Target, bacterial methylmalonyl-CoA mutase: MNSKKKIKVLIAKVGLDGHDRGARVISQMLRDKGMEVVYTGTLQTPHTVVKTAEEEDVDVIGLSFLAGGHITHTKSIIDLLNEKKLDDILIILGGVIPKQDIPILKELGVSEVFRADSGIESIVKHIHDYT

Starting antibody Fv: VH: DVQLQESGPSLVKPSQTLSLTCSVTGDPSLVRFLSWIRKFPGNRLEYMGYVIADDRTSYNPSLKSRISITRDTSKNQYYLDLNSVTTEDTATYYCANLQLSYWGQGTLVTVSA VL: DIVLTQSPATLSVTPGNSVSLSCRASQSVYDRLHWYQQKSHESPRLLIKYANELQSGIPSRFSGSGSGTDFTLSINSVETEDFGMYFCQQIKRMPKTFGGGTKLEIK

A model of the two together, with the target as the first chain:
């Protein structure tokens, strides 16, 4: 019997941030590490992110922020996941996140925040350790 | 350097609304978002809830129908309203930042006929 | 709700000796566990965050370890100012529940 468990990651950019180069690079790097990646593109809403996460049965949601909104949008996504009883999905953030906001995000339910100087290996390790 | 101070009544009758204020003085960047916590007689701590940006809240489900946490950013004040109190709501009430690294001194509220 | 069980309920120690306090979670909280001290007539004080990170201003005789469901707060060479209540708290899921506490007392 061949049993193959492939971690499925949703990568999304929420709000009015149209810059997606980093999210596309991270998506490809995760695929190169053997993960299945759904990249939703830019200009997503909390609702569309959660809908896609449910429909695709993802293990991880990765949120990329370059232009703020990370606290309020992340809170909205977490609330929607809880309402749908999808609170076991791992939530990670990346992009330009002020250092002082990292403890706040973790108190809201974010598993880890990967700043621009994080390497792909640390992201992959975290996902494997917590899924 | 920041200080948090709870204020409000020390005695509330059953069925009334308990209303408390948390005043934040000093460096506001150290307390951006606020939590309310209470300690019952017998040393049991209960997390009540928090308020963050855009007045988004999260409440302990056991209190969800009775609790409201609000803020007035122009006054650096945060408010706790707990409706329909009973004697079981007798506790010391604390405000603290979201990370619970800065705490007020606490205020004892007794609910009694 | 995630239940945190602290043991022992009371721990008597002679100053200078070392102690360990246990906190066990009813389900995994990963490293999302904090430790607090509360002395008589004082507010709680954050000691350890994220299982093992010492909060700024807390003496190095305090340390935390563990992950998942089993966590330990260690105090090396207990001092007289350390007596009081100790609480763990999980922050993985709302409500952010506290443990029932361990009373650290002299003797």
């Amino acid at each position: 019997m061949n049993s193959k468990k492939k971690i499925k990651v949703l990568i999304a950019k929420v709000g009015l941030d149209g810059h997606d180069r980093g999210a596309r690079v991270i998506s490809q790097m995760l695929r190169d590490k053997g993960m299945e990646v759904v990249y939703t593109g830019t200009l997503q809403t909390p609702h569309t992110v959660v809908k896609t996460a449910e429909e695709e049965d993802v293990d991880v949601i990765g949120l990329s922020f370059l232009a703020g909104g990370h606290i309020t949008h992340t809170k909205s996504i977490i609330d929607l996941l809880n309402e749908k009883k999808l609170d076991d999905i791992l939530i990670i953030l990346g992009g330009v996140i002020p250092k002082q906001d990292i403890p706040i995000l973790k108190e809201l339910g974010v598993s880890e925040v990967f700043r621009a100087d994080s390497g792909i290996e640390s992201i992959v390790k975290h996902i494997h350790d917590y899924t | 350097d920041v200080q948090l101070q709870e204020s409000g009544p020390s005695l509330v009758k059953p069925s009334q609304t308990l209303s408390l204020t948390c005043s934040v003085t000093g460096d506001p960047s150290l307390v951006r978002f606020l939590s309310w916590i209470r300690k019952f007689p017998g040393n049991r701590l209960e997390y009540m809830g928090y308020v963050i940006a855009d007045d988004r809240t999260s409440y302990n489900p056991s209190l969800k129908s009775r609790i409201s946490i609000t803020r007035d950013t122009s006054k650096n004040q945060y408010y706790l309203d707990l409706n329909s109190v009973t004697t079981e709501d007798t506790a010391t009430y604390y405000c603290a930042n979201l990370q619970l690294s800065y705490w007020g001194q606490g205020t004892l509220v007794t609910v009694s006929a | 709700d995630i239940v945190l069980t602290q043991s022992p309920a009371t721990l008597s120690v002679t100053p200078g000796n070392s102690v360990s306090l246990s906190c066990r979670a009813s389900q995994s909280v990963y490293d999302r566990l904090h430790w607090y001290q509360q002395k008589s007539h004082e507010s709680p004080r954050l000691l350890i965050k994220y299982a093992n990170e010492l909060q700024s201003g807390i003496p190095s005789r305090f340390s935390g370890s563990g992950s998942g469901t089993d966590f330990t707060l260690s105090i090396n060479s207990v001092e007289t100012e350390d007596f009081g209540m100790y609480f763990c708290q999980q922050i993985k899921r709302m409500p952010k529940t506290f443990g029932g506490g361990t009373k650290l007392e002299i003797k």

The site is mostly helical, spanning target I71 to D79 and Q100 to L108, plus Y130. Beside these lie the strand residue L90 and loop residues D87, D88, V110 and S111. Numbering is sequential along each chain, and antibody residues are marked heavy-chain or light-chain.

All structures and binding changes here are computed predictions, not observations. Each design is made from and compared with the template, the best design so far.

## Design 1: heavy-chain 50, light-chain 32

Is heavy-chain Y50G + light-chain R32M deleterious to binding? Yes, severely so in the prediction. In the template, heavy-chain Y50 rests against target K75 and L108, while light-chain R32 lies against K106 and S111 and hydrogen-bonds to the backbone of V110 and S111. Glycine removes the ring and methionine cannot donate those bonds. The variant has no reliable pose, and either loss could be responsible.

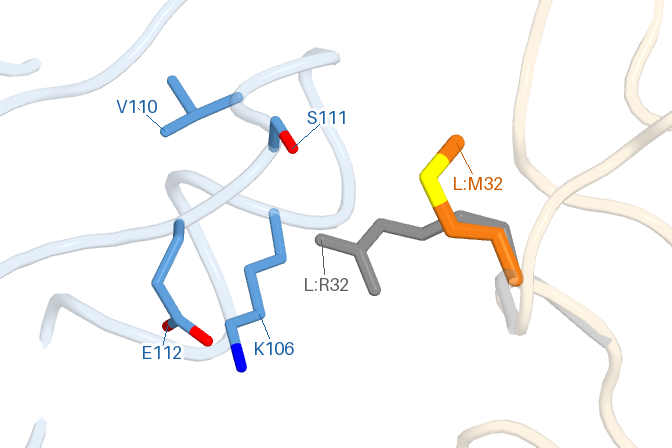
Light-chain R32M, laid onto the template's pose near target K106, V110 and S111, with the old side chain gray, the new one orange and target residues blue. Throughout, dashed lines are the polar contacts of just the one model drawn; the text counts only contacts that most of the models share.

## Design 2: heavy-chain 32, light-chain 30

What consequence does heavy-chain R32N + light-chain Y30E have? Predicted binding becomes much weaker. Heavy-chain R32 forms a salt bridge with target D101 and touches I104, and light-chain Y30 leans on Y130. The substitutions remove a positive charge and trade an aromatic ring for an acid, but with no dependable pose their effects cannot be traced.

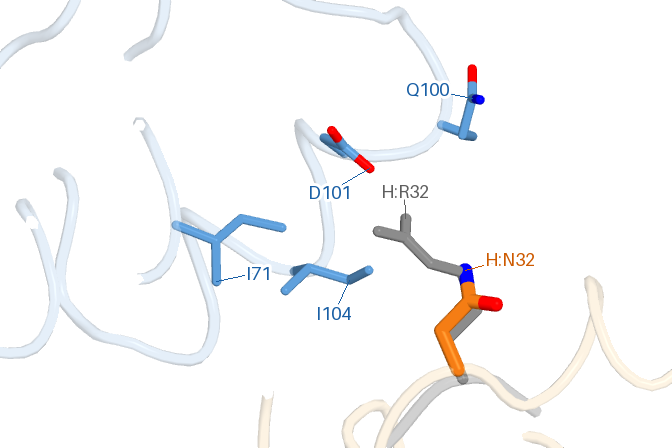
Heavy-chain R32N beside target I71, Q100, D101 and I104.

## Design 3: heavy-chain 57, light-chain 96

Would heavy-chain T57W + light-chain K96H be a step backward? Yes, modelled binding worsens. Heavy-chain 57 keeps its backbone hydrogen bond to target K75. Light-chain K96, however, has a salt bridge and a backbone hydrogen bond with target E107, which the shorter, mostly neutral histidine only grazes. That loss is the likelier cause, though it is not tested alone.

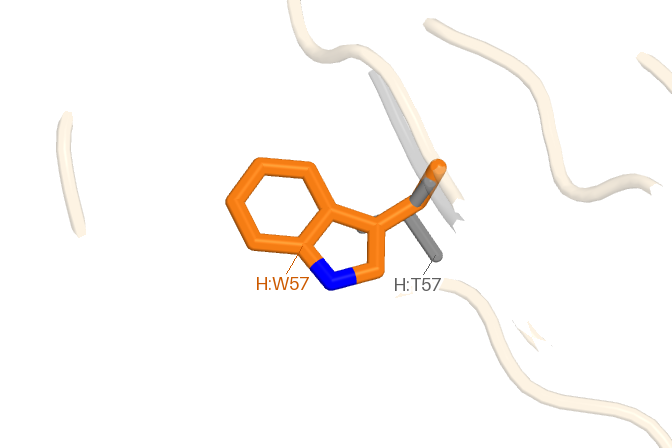
Heavy-chain T57W, with no target residue near enough to be drawn.

## Design 4: heavy-chain 50, light-chain 32

Is heavy-chain Y50P + light-chain R32N deleterious? Yes, the predicted loss is large, and again no trustworthy pose emerges. Proline cannot cover target K75 and L108 as tyrosine does, and asparagine probably falls short of the V110 and S111 backbone. At least one original residue seems important, but these paired substitutions cannot say which.

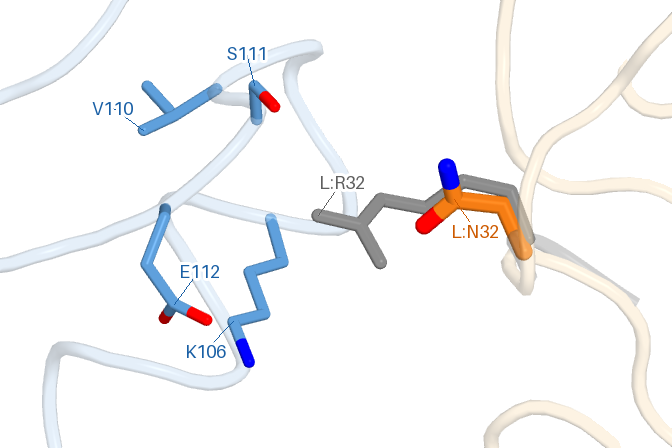
Light-chain R32N, laid onto the template's pose near target K106, V110 and S111.

## Design 5: heavy-chain 32

What does heavy-chain R32E do to binding? Essentially nothing, by the prediction. The salt bridge to target D101 and the contact with I104 disappear, leaving acid near acid. Tolerance of a charge reversal suggests that this bridge contributes little, and casts suspicion on light-chain Y30E in design 2. The starting antibody remains the template.

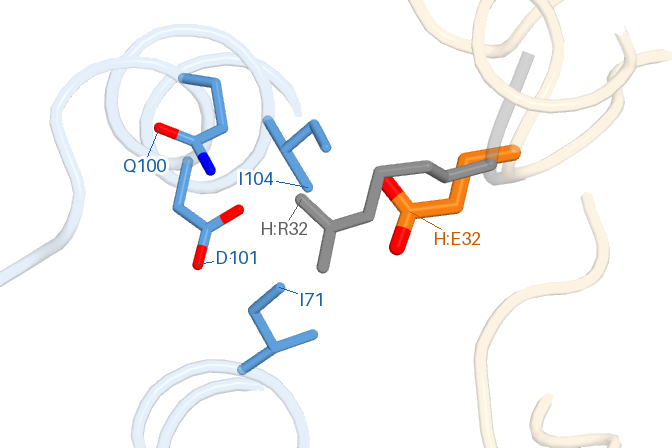
Heavy-chain R32E beside target D101 and I104.

## Design 6: heavy-chain 56

Would heavy-chain R56K set the binder back? No, it is a predicted step forward and becomes the template. Arginine contacts target K75, hydrogen-bonds to S76 and forms a salt bridge with D79. Lysine gives up the bridge, keeps the rest and adds packing against T72. Fitting closely against this helix may matter more than pairing charges.

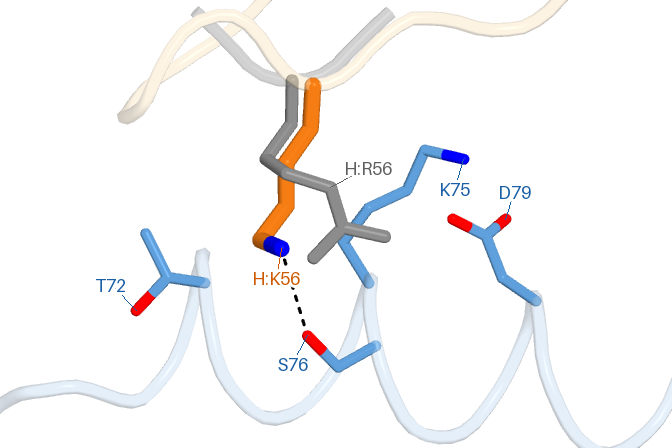
Heavy-chain R56K among target T72, K75, S76 and D79.

## Design 7: heavy-chain 56 and 99

Is heavy-chain K56Q + Q99E deleterious? No, it is computed to be advantageous, and both substitutions enter the template. Heavy-chain Q56 keeps lysine's contacts, adds a hydrogen bond to the target T72 backbone and removes a positive charge beside K75. Heavy-chain 99 only brushes target P103, I104 and E107, before and after. The gain cannot be assigned to either substitution.

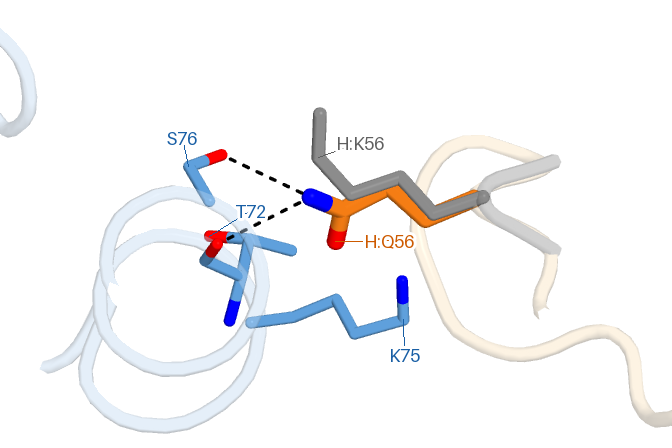
Heavy-chain K56Q beside target T72, K75 and S76.

## Design 8: light-chain 55 and 93

What follows from light-chain Q55E + R93K? Predicted binding is about unchanged, so the template stays. Light-chain 55 has no lasting target contact in either form. Light-chain R93 forms salt bridges with target D87 and D88, while lysine keeps only the one to D87, which apparently suffices.

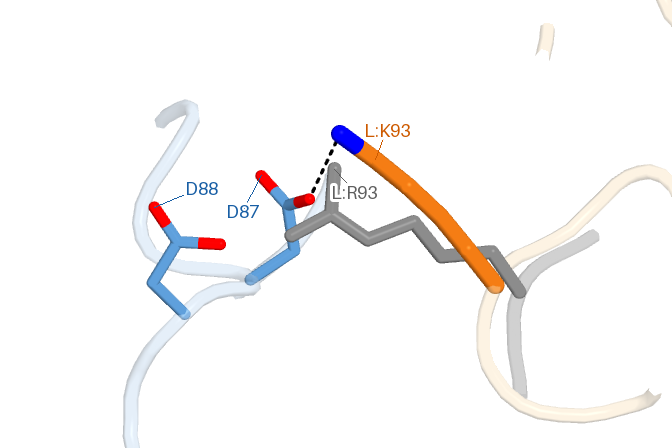
Light-chain R93K beside target D87 and D88.

## Design 9: heavy-chain 99

Would heavy-chain E99K be a step backward? Yes, expected binding worsens sharply. Where glutamate makes only glancing contact, lysine settles against target P103, and neighboring heavy-chain L98 loses its packing on I104. Lysine may disturb the seating of this CDR-H3 loop, or its charge may be unwelcome, but the contacts do not fully explain so large a drop.

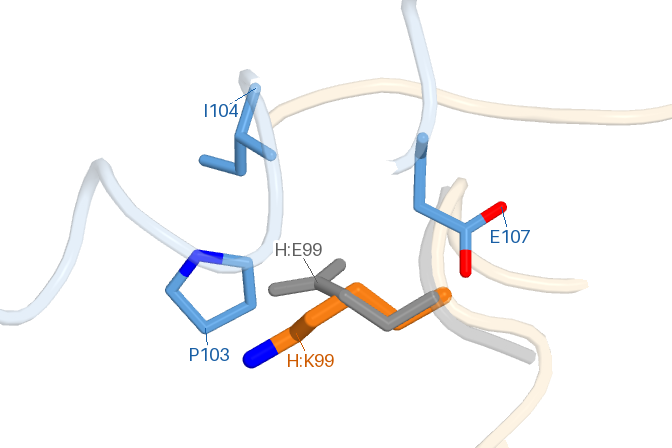
Heavy-chain E99K near target P103, I104 and E107.

## Design 10: heavy-chain 58

Is heavy-chain S58A deleterious? No, it is predicted to be neutral, and it is not kept here. Serine and alanine both just skim target K75, so the hydroxyl appears to do little at the interface.

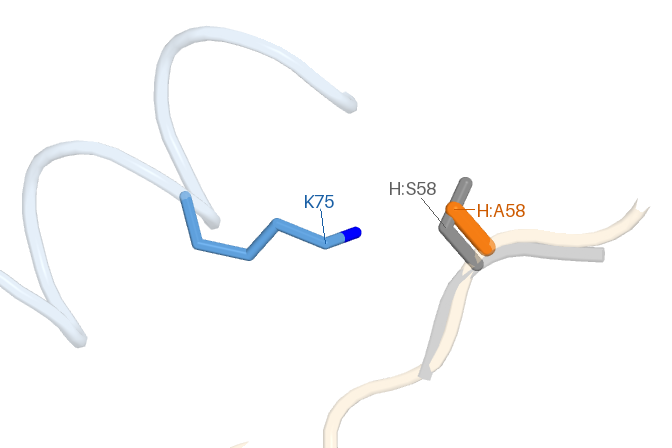
Heavy-chain S58A near target K75.

## Design 11: heavy-chain 58, light-chain 30

What consequence does heavy-chain S58A + light-chain Y30W have? Modelled binding becomes stronger, and the pair joins the template. Since S58A alone is neutral, the credit most likely belongs to tryptophan. Light-chain Y30 contacts target Y130 and hydrogen-bonds to its backbone. The larger ring loses that bond but spreads across L90, S111 and Y130, suggesting that this patch rewards broad nonpolar cover. Meanwhile, heavy-chain E99 replaces heavy-chain R32 against target I104.

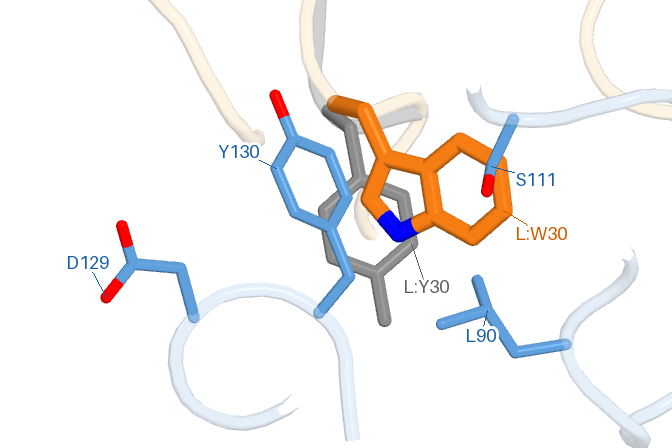
Light-chain Y30W among target L90, S111, D129 and Y130.

## Design 12: light-chain 50 and 96

Would light-chain Y50F + K96N set the binder back? Yes, predicted binding is far worse. Phenylalanine still rests on target K106, but asparagine loses lysine's salt bridge to E107 and finds no stable replacement. Heavy-chain L98 also leaves target I104, and a hydrogen bond gained from light-chain H34 to E107 does not compensate. Together with design 3, this points to light-chain K96, although the missing tyrosine hydroxyl could contribute.

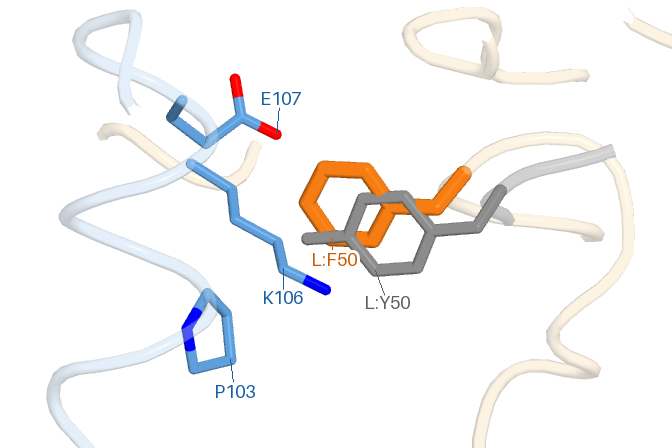
Light-chain Y50F beside target P103, K106 and E107.

## Design 13: heavy-chain 56, light-chain 93

Is heavy-chain Q56M + light-chain R93K deleterious? No, it is computed to be roughly neutral, leaving the template as it is. Methionine lies along target T72, K75 and S76 without glutamine's hydrogen bonds, and lysine again keeps the bridge to D87 but not D88. Shape may thus count for as much as hydrogen bonding at heavy-chain 56.

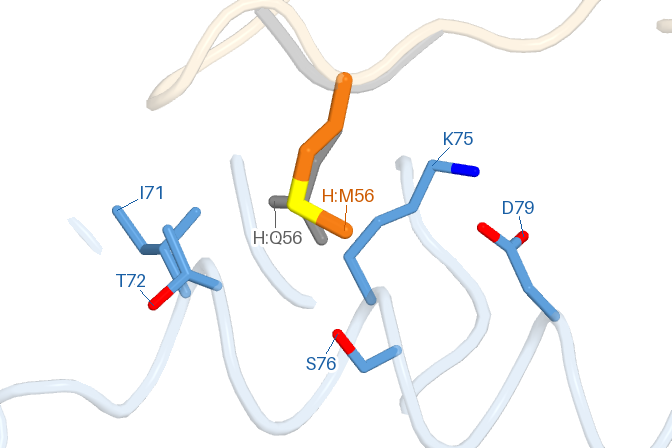
Heavy-chain Q56M beside target T72, K75, S76 and D79.

## Design 14: light-chain 50 and 93

What does light-chain Y50Q + R93H do to binding? It becomes weaker in the prediction. Glutamine scarcely reaches target K106, which tyrosine covers, and light-chain R32 slips off K106 too. Histidine replaces arginine's salt bridges with a hydrogen bond to target D87, although light-chain K92 picks up a bridge to D88. Either the lost ring or the lost charge could explain the decline.

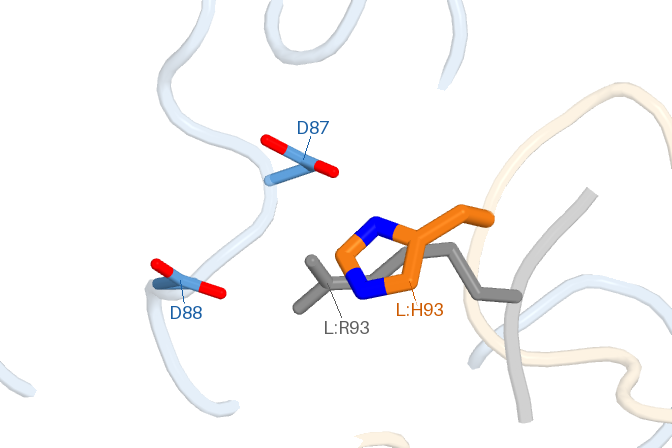
Light-chain R93H beside target D87 and D88.

## Design 15: heavy-chain 33

Would heavy-chain F33S be a step backward? Yes, modelled binding worsens. Phenylalanine sits against target I71 and I104, whereas the small, polar serine makes no persistent contact. Heavy-chain E99 also loses I104, while light-chain H34 gains a hydrogen bond to E107. The likely cost is leaving the isoleucines uncovered.

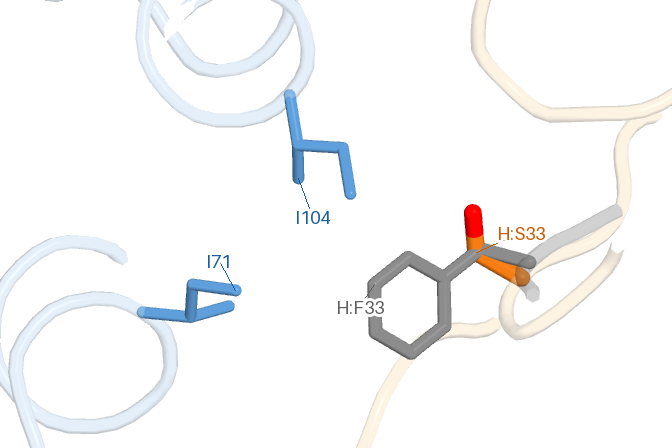
Heavy-chain F33S beside target I71 and I104.

## The final design

Design 11 is the best overall, with a confidently modelled interface and far better predicted binding than the start. It carries heavy-chain R56Q + S58A + Q99E and light-chain Y30W.

Final sequence: VH: DVQLQESGPSLVKPSQTLSLTCSVTGDPSLVRFLSWIRKFPGNRLEYMGYVIADDQTAYNPSLKSRISITRDTSKNQYYLDLNSVTTEDTATYYCANLELSYWGQGTLVTVSA VL: DIVLTQSPATLSVTPGNSVSLSCRASQSVWDRLHWYQQKSHESPRLLIKYANELQSGIPSRFSGSGSGTDFTLSINSVETEDFGMYFCQQIKRMPKTFGGGTKLEIK

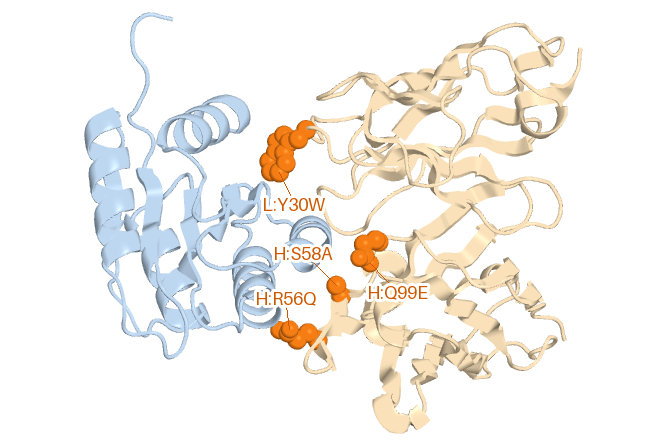
The final complex, with the target pale blue, the binder pale orange and side chains that differ from the start as orange spheres.

## What this target wants

The predictions favor large nonpolar side chains over the target's hydrophobic patches: phenylalanine at heavy-chain 33 against I71 and I104, and tryptophan at light-chain 30 across L90, S111 and Y130. Heavy-chain Y50, I52 and L98 supply further packing around target K75, I104 and L108. At heavy-chain 56, glutamine or methionine fits along target T72 to S76, with no need for a bridge to D79.

On evidence from paired substitutions, the predictions also favor lysine at light-chain 96 for target E107, arginine or lysine at light-chain 93 for D87, a ring at light-chain 50 against K106, and light-chain R32 reaching the V110 and S111 backbone. Heavy-chain 32 and 58 look more forgiving.

The changes to avoid, by these predictions, are lysine at heavy-chain 99, serine at heavy-chain 33, replacing heavy-chain Y50 and light-chain R32 together and, less certainly, an acid at light-chain 30 or a shorter, neutral residue at light-chain 96.